# Side-chain swaps in a minibinder against a DUF3168 protein

Our target is a DUF3168 domain-containing protein from Limosilactobacillus: MPPSVALYSAIVKAINSIGVDTYSASQDIEGMSLPICRVQLLTSSSTNQFSNARQYEHTFQLDVVTAQDGLEQGLIIAYMIMRQLRQITVEGYLAQINGEPSMSSMVDSSTNRILNRQIIRVNYDIIEDTAF

Our starting design is a minibinder of 87 residues: MTPLEMALSIIEYLRRKGGDLRAVAEMRRMAHGIKTDDDVLALVNLMVKTATILHGEGKLTDREWSEARKRLANFMVAAVFEVERNN

Predicted structure:
Amino acid sequence: MPPSVALYSAIVKAINSIGVDTYSASQDIEGMSLPICRVQLLTSSSTNQFSNARQYEHTFQLDVVTAQDGLEQGLIIAYMIMRQLRQITVEGYLAQINGEPSMSSMVDSSTNRILNRQIIRVNYDIIEDTAF
Amino acid sequence: MTPLEMALSIIEYLRRKGGDLRAVAEMRRMAHGIKTDDDVLALVNLMVKTATILHGEGKLTDREWSEARKRLANFMVAAVFEVERNN
Repeated sequence: MPPSVALYSAIVKAINSIGVDTYSASQDIEGMSLPICRVQLLTSSSTNQFSNARQYEHTFQLDVVTAQDGLEQGLIIAYMIMRQLRQITVEGYLAQINGEPSMSSMVDSSTNRILNRQIIRVNYDIIEDTAF
Repeated sequence: MTPLEMALSIIEYLRRKGGDLRAVAEMRRMAHGIKTDDDVLALVNLMVKTATILHGEGKLTDREWSEARKRLANFMVAAVFEVERNN
């Protein structure tokens, strides 16, 4: 399984374990029951210069979306997601958060609904576990 | 309603729907022992796991599953706020 796919799946599982539905960034969330979390892989790069791409760096963006009156809910969900992200295990890989996750908060009025959006950016170093 | 009362209400609901009795007992023990945000997270994880199993077994409808998740989110918010206030 590619490291990006394995890590994406682990992130989705972690978010689901606190009861929040996850969707890819390409999915239309219009009309969905809130709260939800969107997960997007932003960047993926190999950190190994010798044709062995066994070590990778991945940056993900997670958007916690809550209703107009759900700012506090969204902030706490985002906080708990960030705690859960530190505990992720990825079978076949050694995964470690690189630096602290960041969060920014905004009001999203780009749809028919006014929404609160908490934007989490997290970076992982991921190393393929080649020990059997 | 206190965070403990919210937790116990959710746990009893899951028991009535046929939740695993060992998981119910563990959730009750965890609810009474909450001291940190990690304690809240662990309890929520077990509640969600129990509800997900019940939903997969057809013991929760899609609507009931949705309502349970809303109750869980409300509990998580209240519980984290209480833990942080006491620290």

Let's begin with the site. The target's helices present a hydrophobic patch of I18, I76, I77 and M80, bordered by S17, Q73, Y79, R83 and Q84, with a loop carrying G19 and D21 alongside. The binder meets this surface with its third and fourth helices.

Every structure and outcome here is computed, not measured, with each swap's effect inferred from a prediction of the interface. Each candidate is made from the best design so far, which we call the reference.

## L to N at position 41

Judged against the reference, L to N at position 41 confers greatly diminished predicted binding. The leucine, on helix 3, rests against the target's M80 and Q84. Asparagine yields no reliable model of the complex, plausibly because a polar amide makes poor cover for methionine.

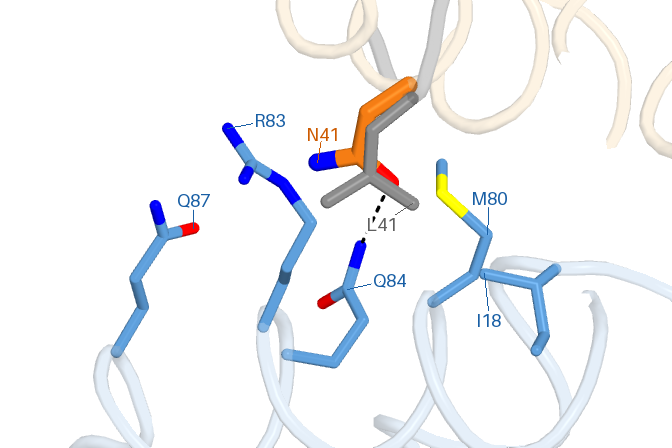
L to N at position 41, with the old side chain gray, the new one orange, and target residues including M80 and Q84 blue. Each close-up shows one of several predicted models, with close polar atoms joined by dashes; some don't hold up in repeat predictions, and the text doesn't count them.

## D to W at position 37, L to S at position 41

The modelled interaction suffers badly with D to W at position 37 and L to S at position 41. The aspartate, also on helix 3, hydrogen-bonds to the target's Y79 and lies against R83. This candidate cannot be placed confidently, and we cannot apportion blame between bulky tryptophan and small, polar serine.

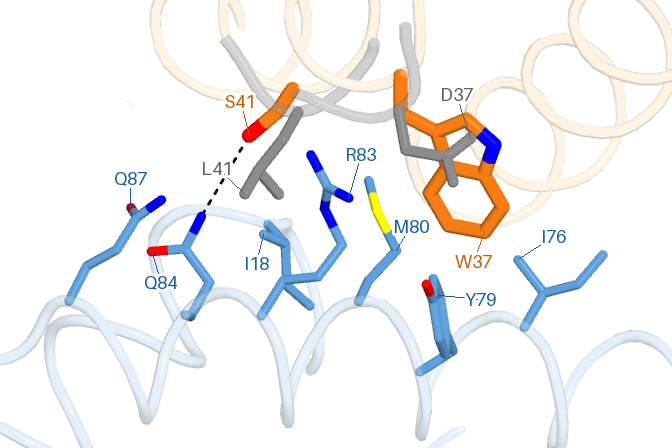
D to W at position 37 and L to S at position 41, near target Y79, M80, R83 and Q84.

## D to N at position 37

With D to N at position 37, predicted binding goes far down. Asparagine keeps the shape but removes the charge, and the binding geometry becomes uncertain. We might suspect lost attraction to the target's R83, though this hardly establishes that a charge is required.

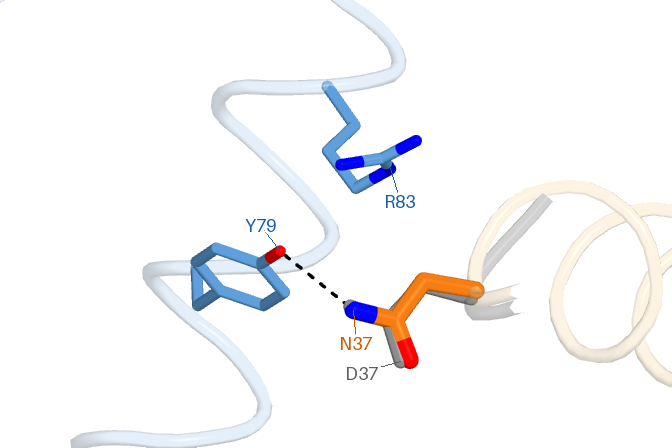
D to N at position 37, beside target Y79 and R83.

## R to H at position 69

With R to H at position 69 installed, we expect a far inferior binder. The arginine reaches from helix 4 across the target's G19 to form a salt bridge with D21. Histidine gives no dependable complex, perhaps because it is shorter and mostly uncharged.

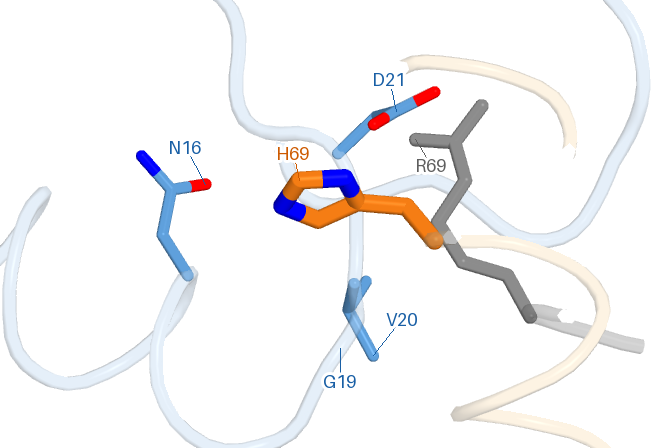
R to H at position 69, near target G19 and D21.

## V to A at position 44

Compared with the reference, V to A at position 44 confers much weaker predicted binding. The valine, on helix 3, touches the target's I18. Alanine leaves the binder's placement unresolved, and its methyl group is probably too short to maintain that contact.

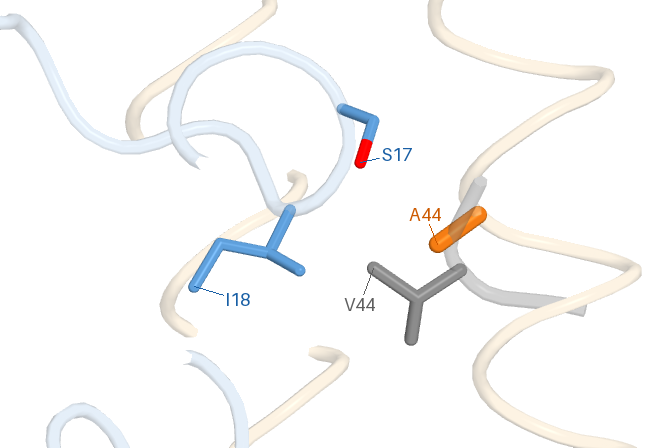
V to A at position 44, facing target S17 and I18.

## V to M at position 44

The computed interaction suffers with V to M at position 44, though less than with alanine. Again we have no trustworthy structure. Since both shorter and longer side chains lose ground, the space beside the target's I18 seems to suit compact, branched valine.

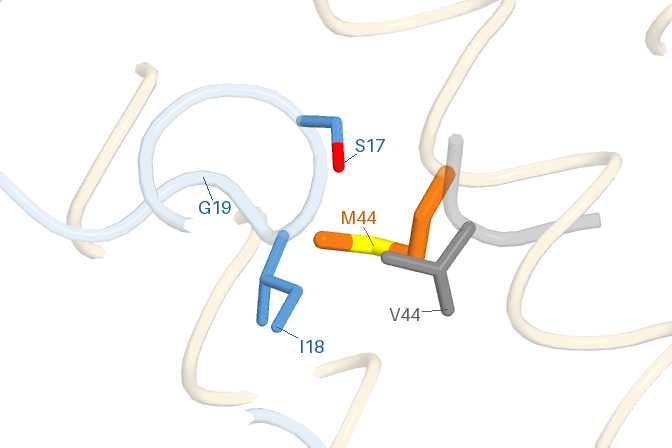
V to M at position 44, facing target S17, I18 and G19.

## M to F at position 76

What happens with M to F at position 76 is that predicted binding drops steeply. This helix 4 methionine nestles against the target's I77 and M80. Phenylalanine produces no convincing arrangement, suggesting that a rigid ring cannot follow the contours a flexible chain can.

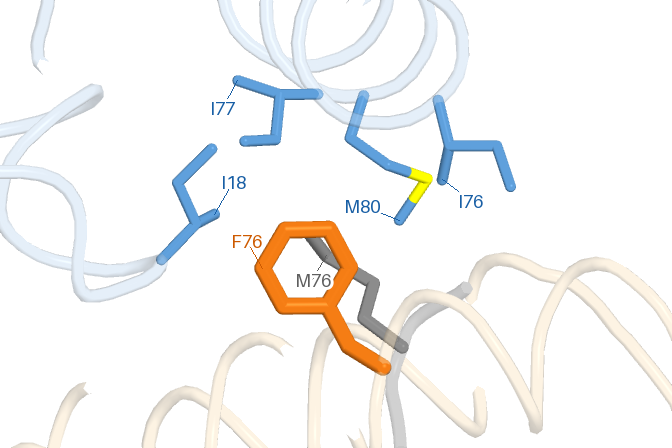
M to F at position 76, near target I77 and M80.

## V to W at position 80

With V to W at position 80 in place, the binder is predicted to be much poorer. The valine, on helix 4, sits among the target's I76, Y79 and M80. Tryptophan likely overfills that space, although the model is too uncertain to show a clash.

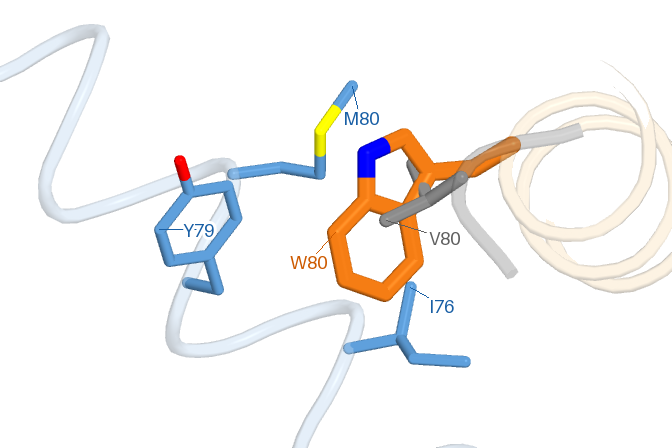
V to W at position 80, among target I76, Y79 and M80.

## D to P at position 37, L to K at position 46

Against the reference, D to P at position 37 with L to K at position 46 confers essentially no change in predicted binding. Proline still lies against the target's Y79 and R83, while the lysine makes no lasting target contact.

The hydrogen bond to Y79 now comes from the binder's E84. The binder's L41 also gains the target's R83, and its N45 loses a hydrogen bond to S17. These changes may offset one another, so charge at position 37 appears dispensable in this setting. We keep neither swap.

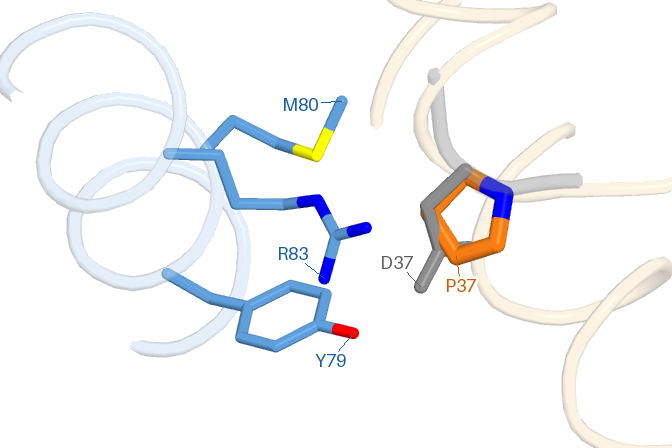
D to P at position 37, beside target Y79, M80 and R83.

## N to L at position 45

The predicted interaction suffers severely with N to L at position 45. From helix 3, the asparagine hydrogen-bonds to the target's S17 and Q84. Leucine can form neither bond, which may explain why no clear binding mode emerges.

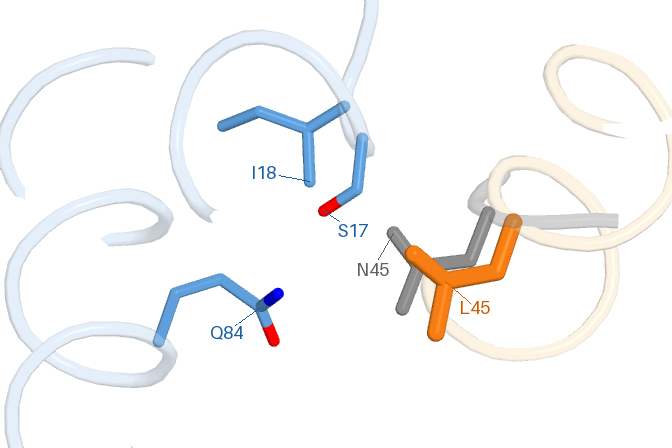
N to L at position 45, near target S17, I18 and Q84.

## V to H at position 48, R to K at position 69

With V to H at position 48 and R to K at position 69, computed binding stays about where it was. The valine covers the target's S17, I18 and G19, whereas histidine contacts N16 and S17 and hydrogen-bonds to the N16 backbone. Lysine preserves the salt bridge with the target's D21. This looks like an even trade, and the starting design remains our reference.

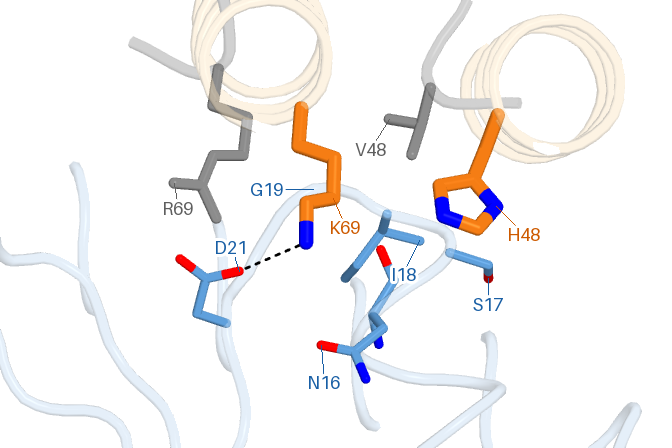
V to H at position 48 and R to K at position 69, along target N16 through G19 and D21.

## V to F at position 80

Carrying V to F at position 80, the binder is expected to prove far inferior. Valine's fit against the target's I76, Y79 and M80 gives way to an unreliable model. Taken with tryptophan, this suggests there is little room for an aromatic ring.

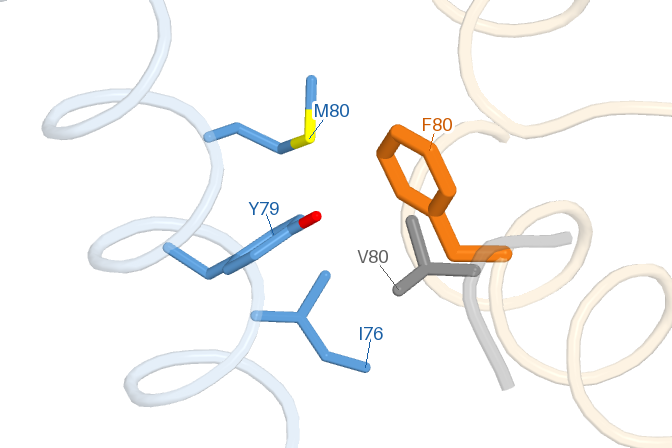
V to F at position 80, among target I76, Y79 and M80.

## F to K at position 81

Judged against the reference, F to K at position 81 confers improved predicted binding. The phenylalanine, on helix 4, only grazes the target's E72. Lysine lies along E72 and I76 and forms a salt bridge with E72, so both its hydrocarbon stem and its charged tip appear useful.

Elsewhere, the binder's L41 picks up the target's R83, and its N45 gives up the hydrogen bond to S17. This candidate becomes the reference.

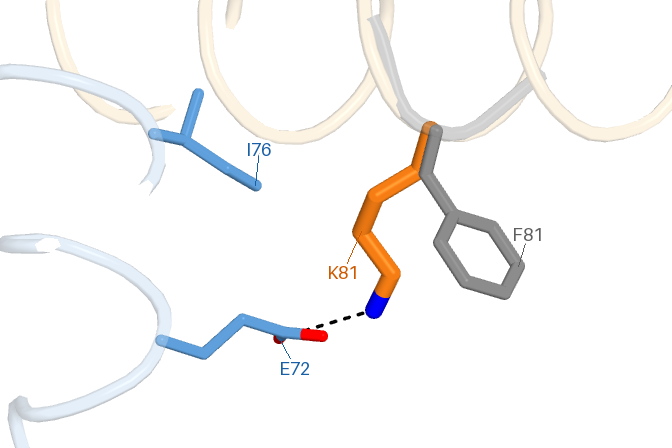
F to K at position 81, beside target E72 and I76.

## D to L at position 37, E to A at position 84

The modelled interaction suffers with D to L at position 37 and E to A at position 84. Leucine stays against the target's Y79 and R83 without the hydrogen bond, and alanine loses glutamate's faint touch on Y79.

The binder's N74 gains a hydrogen bond to the target's Q73, but helix 3 loses contacts with M80, R83 and Q84. Perhaps Y79 needs a polar partner, which neither swapped position can now supply.

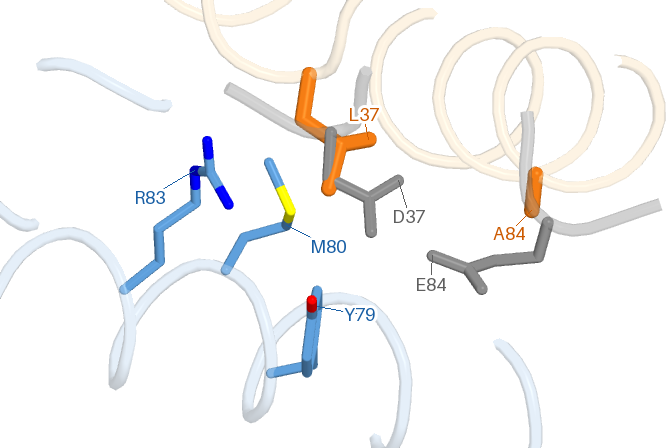
D to L at position 37 and E to A at position 84, around target Y79, M80 and R83.

## L to T at position 41, K to W at position 81

Predicted binding goes down with L to T at position 41 and K to W at position 81. Threonine merely brushes the target's M80 and Q84, where leucine sits snugly. Tryptophan still contacts the target's E72 and I76 but forfeits the salt bridge. Either loss could matter, and new hydrogen bonds to the target's Q73 and Y79 apparently do not compensate.

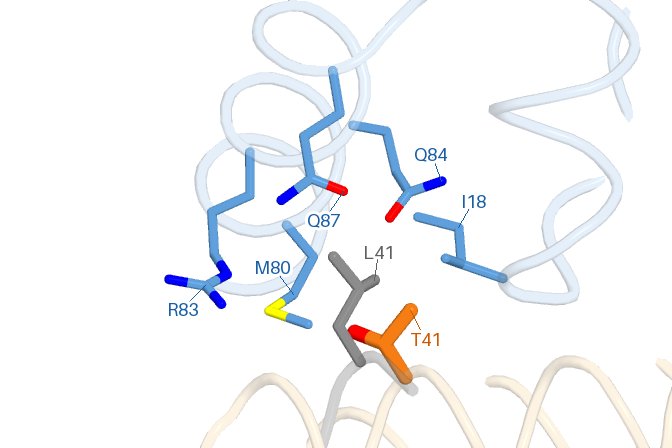
L to T at position 41, near target I18, M80, R83 and Q84.

## R to K at position 69

With R to K at position 69 installed alone, we expect a superior binder. Lysine touches the target's G19 and pairs with D21 just as arginine does, so the contacts do not explain the gain. Its earlier, neutral showing involves a second swap and a different reference. We carry K69 forward alongside K81.

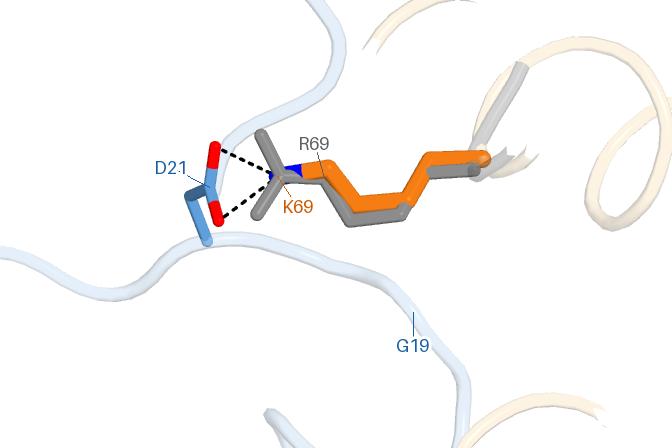
R to K at position 69, beside target G19 and D21.

## N to L at position 45, alongside K69 and K81

Set against this reference, N to L at position 45 confers sharply diminished predicted binding. The asparagine now hydrogen-bonds only to the target's Q84, yet replacing it again leaves the complex in doubt. That polar contact seems important in its own right.

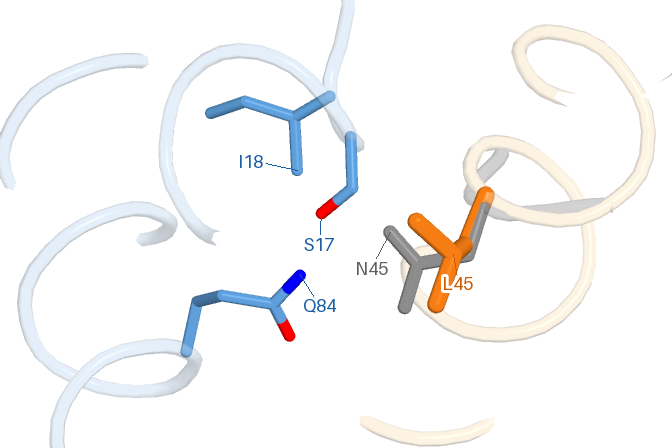
N to L at position 45, overlaid on the earlier design's pose, near target S17, I18 and Q84.

## M to Y at position 76, V to F at position 77

The computed interaction suffers heavily with M to Y at position 76 and V to F at position 77. In the reference, the methionine meets the target's I18, I77 and M80, and the valine meets Q73 and I76. No credible placement emerges with the rings. Crowding is plausible, but we cannot separate their effects.

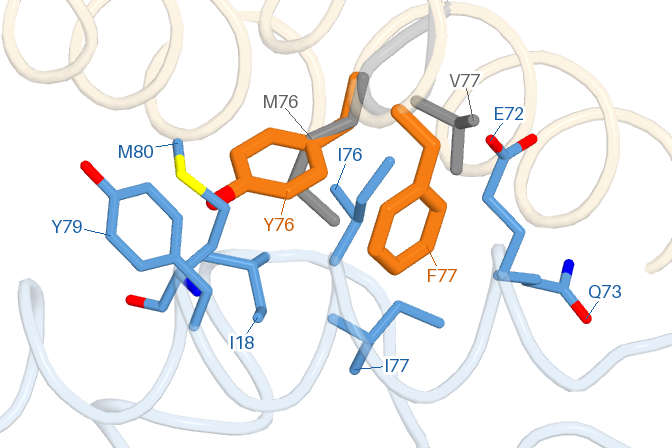
M to Y at position 76 and V to F at position 77, overlaid on the earlier design's pose, near target Q73, I76, I77 and M80.

## I to K at position 53, A to I at position 73

With I to K at position 53 and A to I at position 73, predicted binding goes up greatly. The alanine, on helix 4, scarcely reaches the target's Q73. Isoleucine contacts V20 and P35 in the target's loops as well as Q73 and I77, and the binder's L41 gains the target's I18.

Position 53 has no persistent target contact before or after. Filling vacant space at position 73 is therefore a tempting explanation, but no candidate isolates either swap. We keep both.

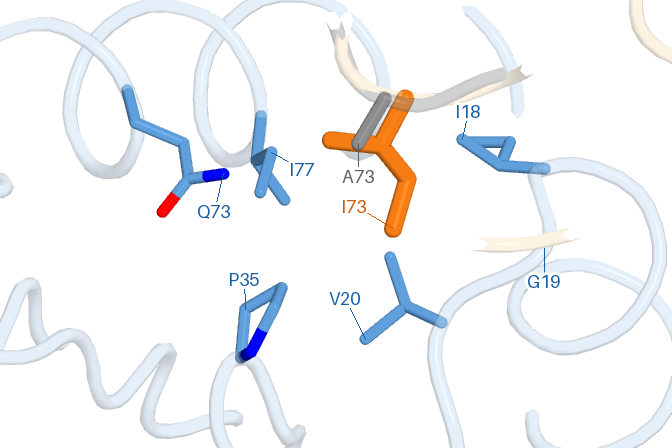
A to I at position 73, among target V20, P35, Q73 and I77.

## What this target wants

That candidate is our best overall. It carries K53, K69, I73 and K81, and is predicted to bind far better than the start, with a confidently modelled interface.

Here is its sequence: MTPLEMALSIIEYLRRKGGDLRAVAEMRRMAHGIKTDDDVLALVNLMVKTATKLHGEGKLTDREWSEAKKRLINFMVAAVKEVERNN

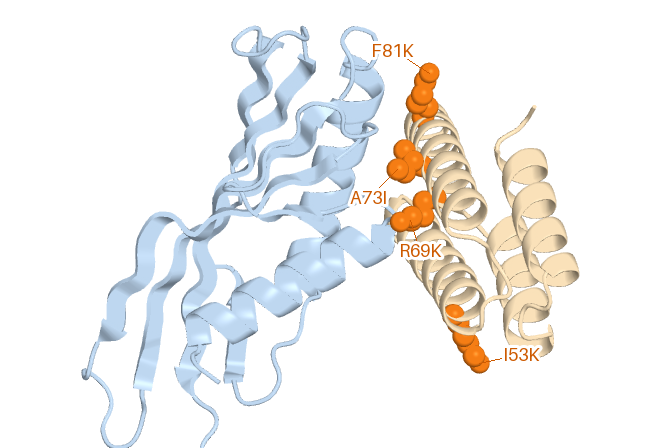
The whole final complex, with the target pale blue, the binder pale orange, and side chains that differ from the start as orange spheres.

The predictions favor a closely fitted, non-aromatic hydrophobic center. On the binder, that means L41 and V44 flanked by V40 and V48 on helix 3, with flexible M76 and compact V77 and V80 on helix 4. I73, introduced together with K53, extends this surface toward the target's loops.

Around the rim, they favor matched polar partners. Lysines at binder positions 69 and 81 pair with the target's D21 and E72, and the binder's D38 pairs with R83. The binder's N45, D37 and K70 hydrogen-bond to the target's Q84, Y79 and S33 respectively, although D38 and K70 are never varied.

They disfavor aromatic rings at binder positions 76 and 80, small polar residues at 41, alanine or methionine at 44, leucine at 45, asparagine at 37 and histidine at 69. The favored approach is to fill the center without crowding it and to give the target's polar rim partners it can reach.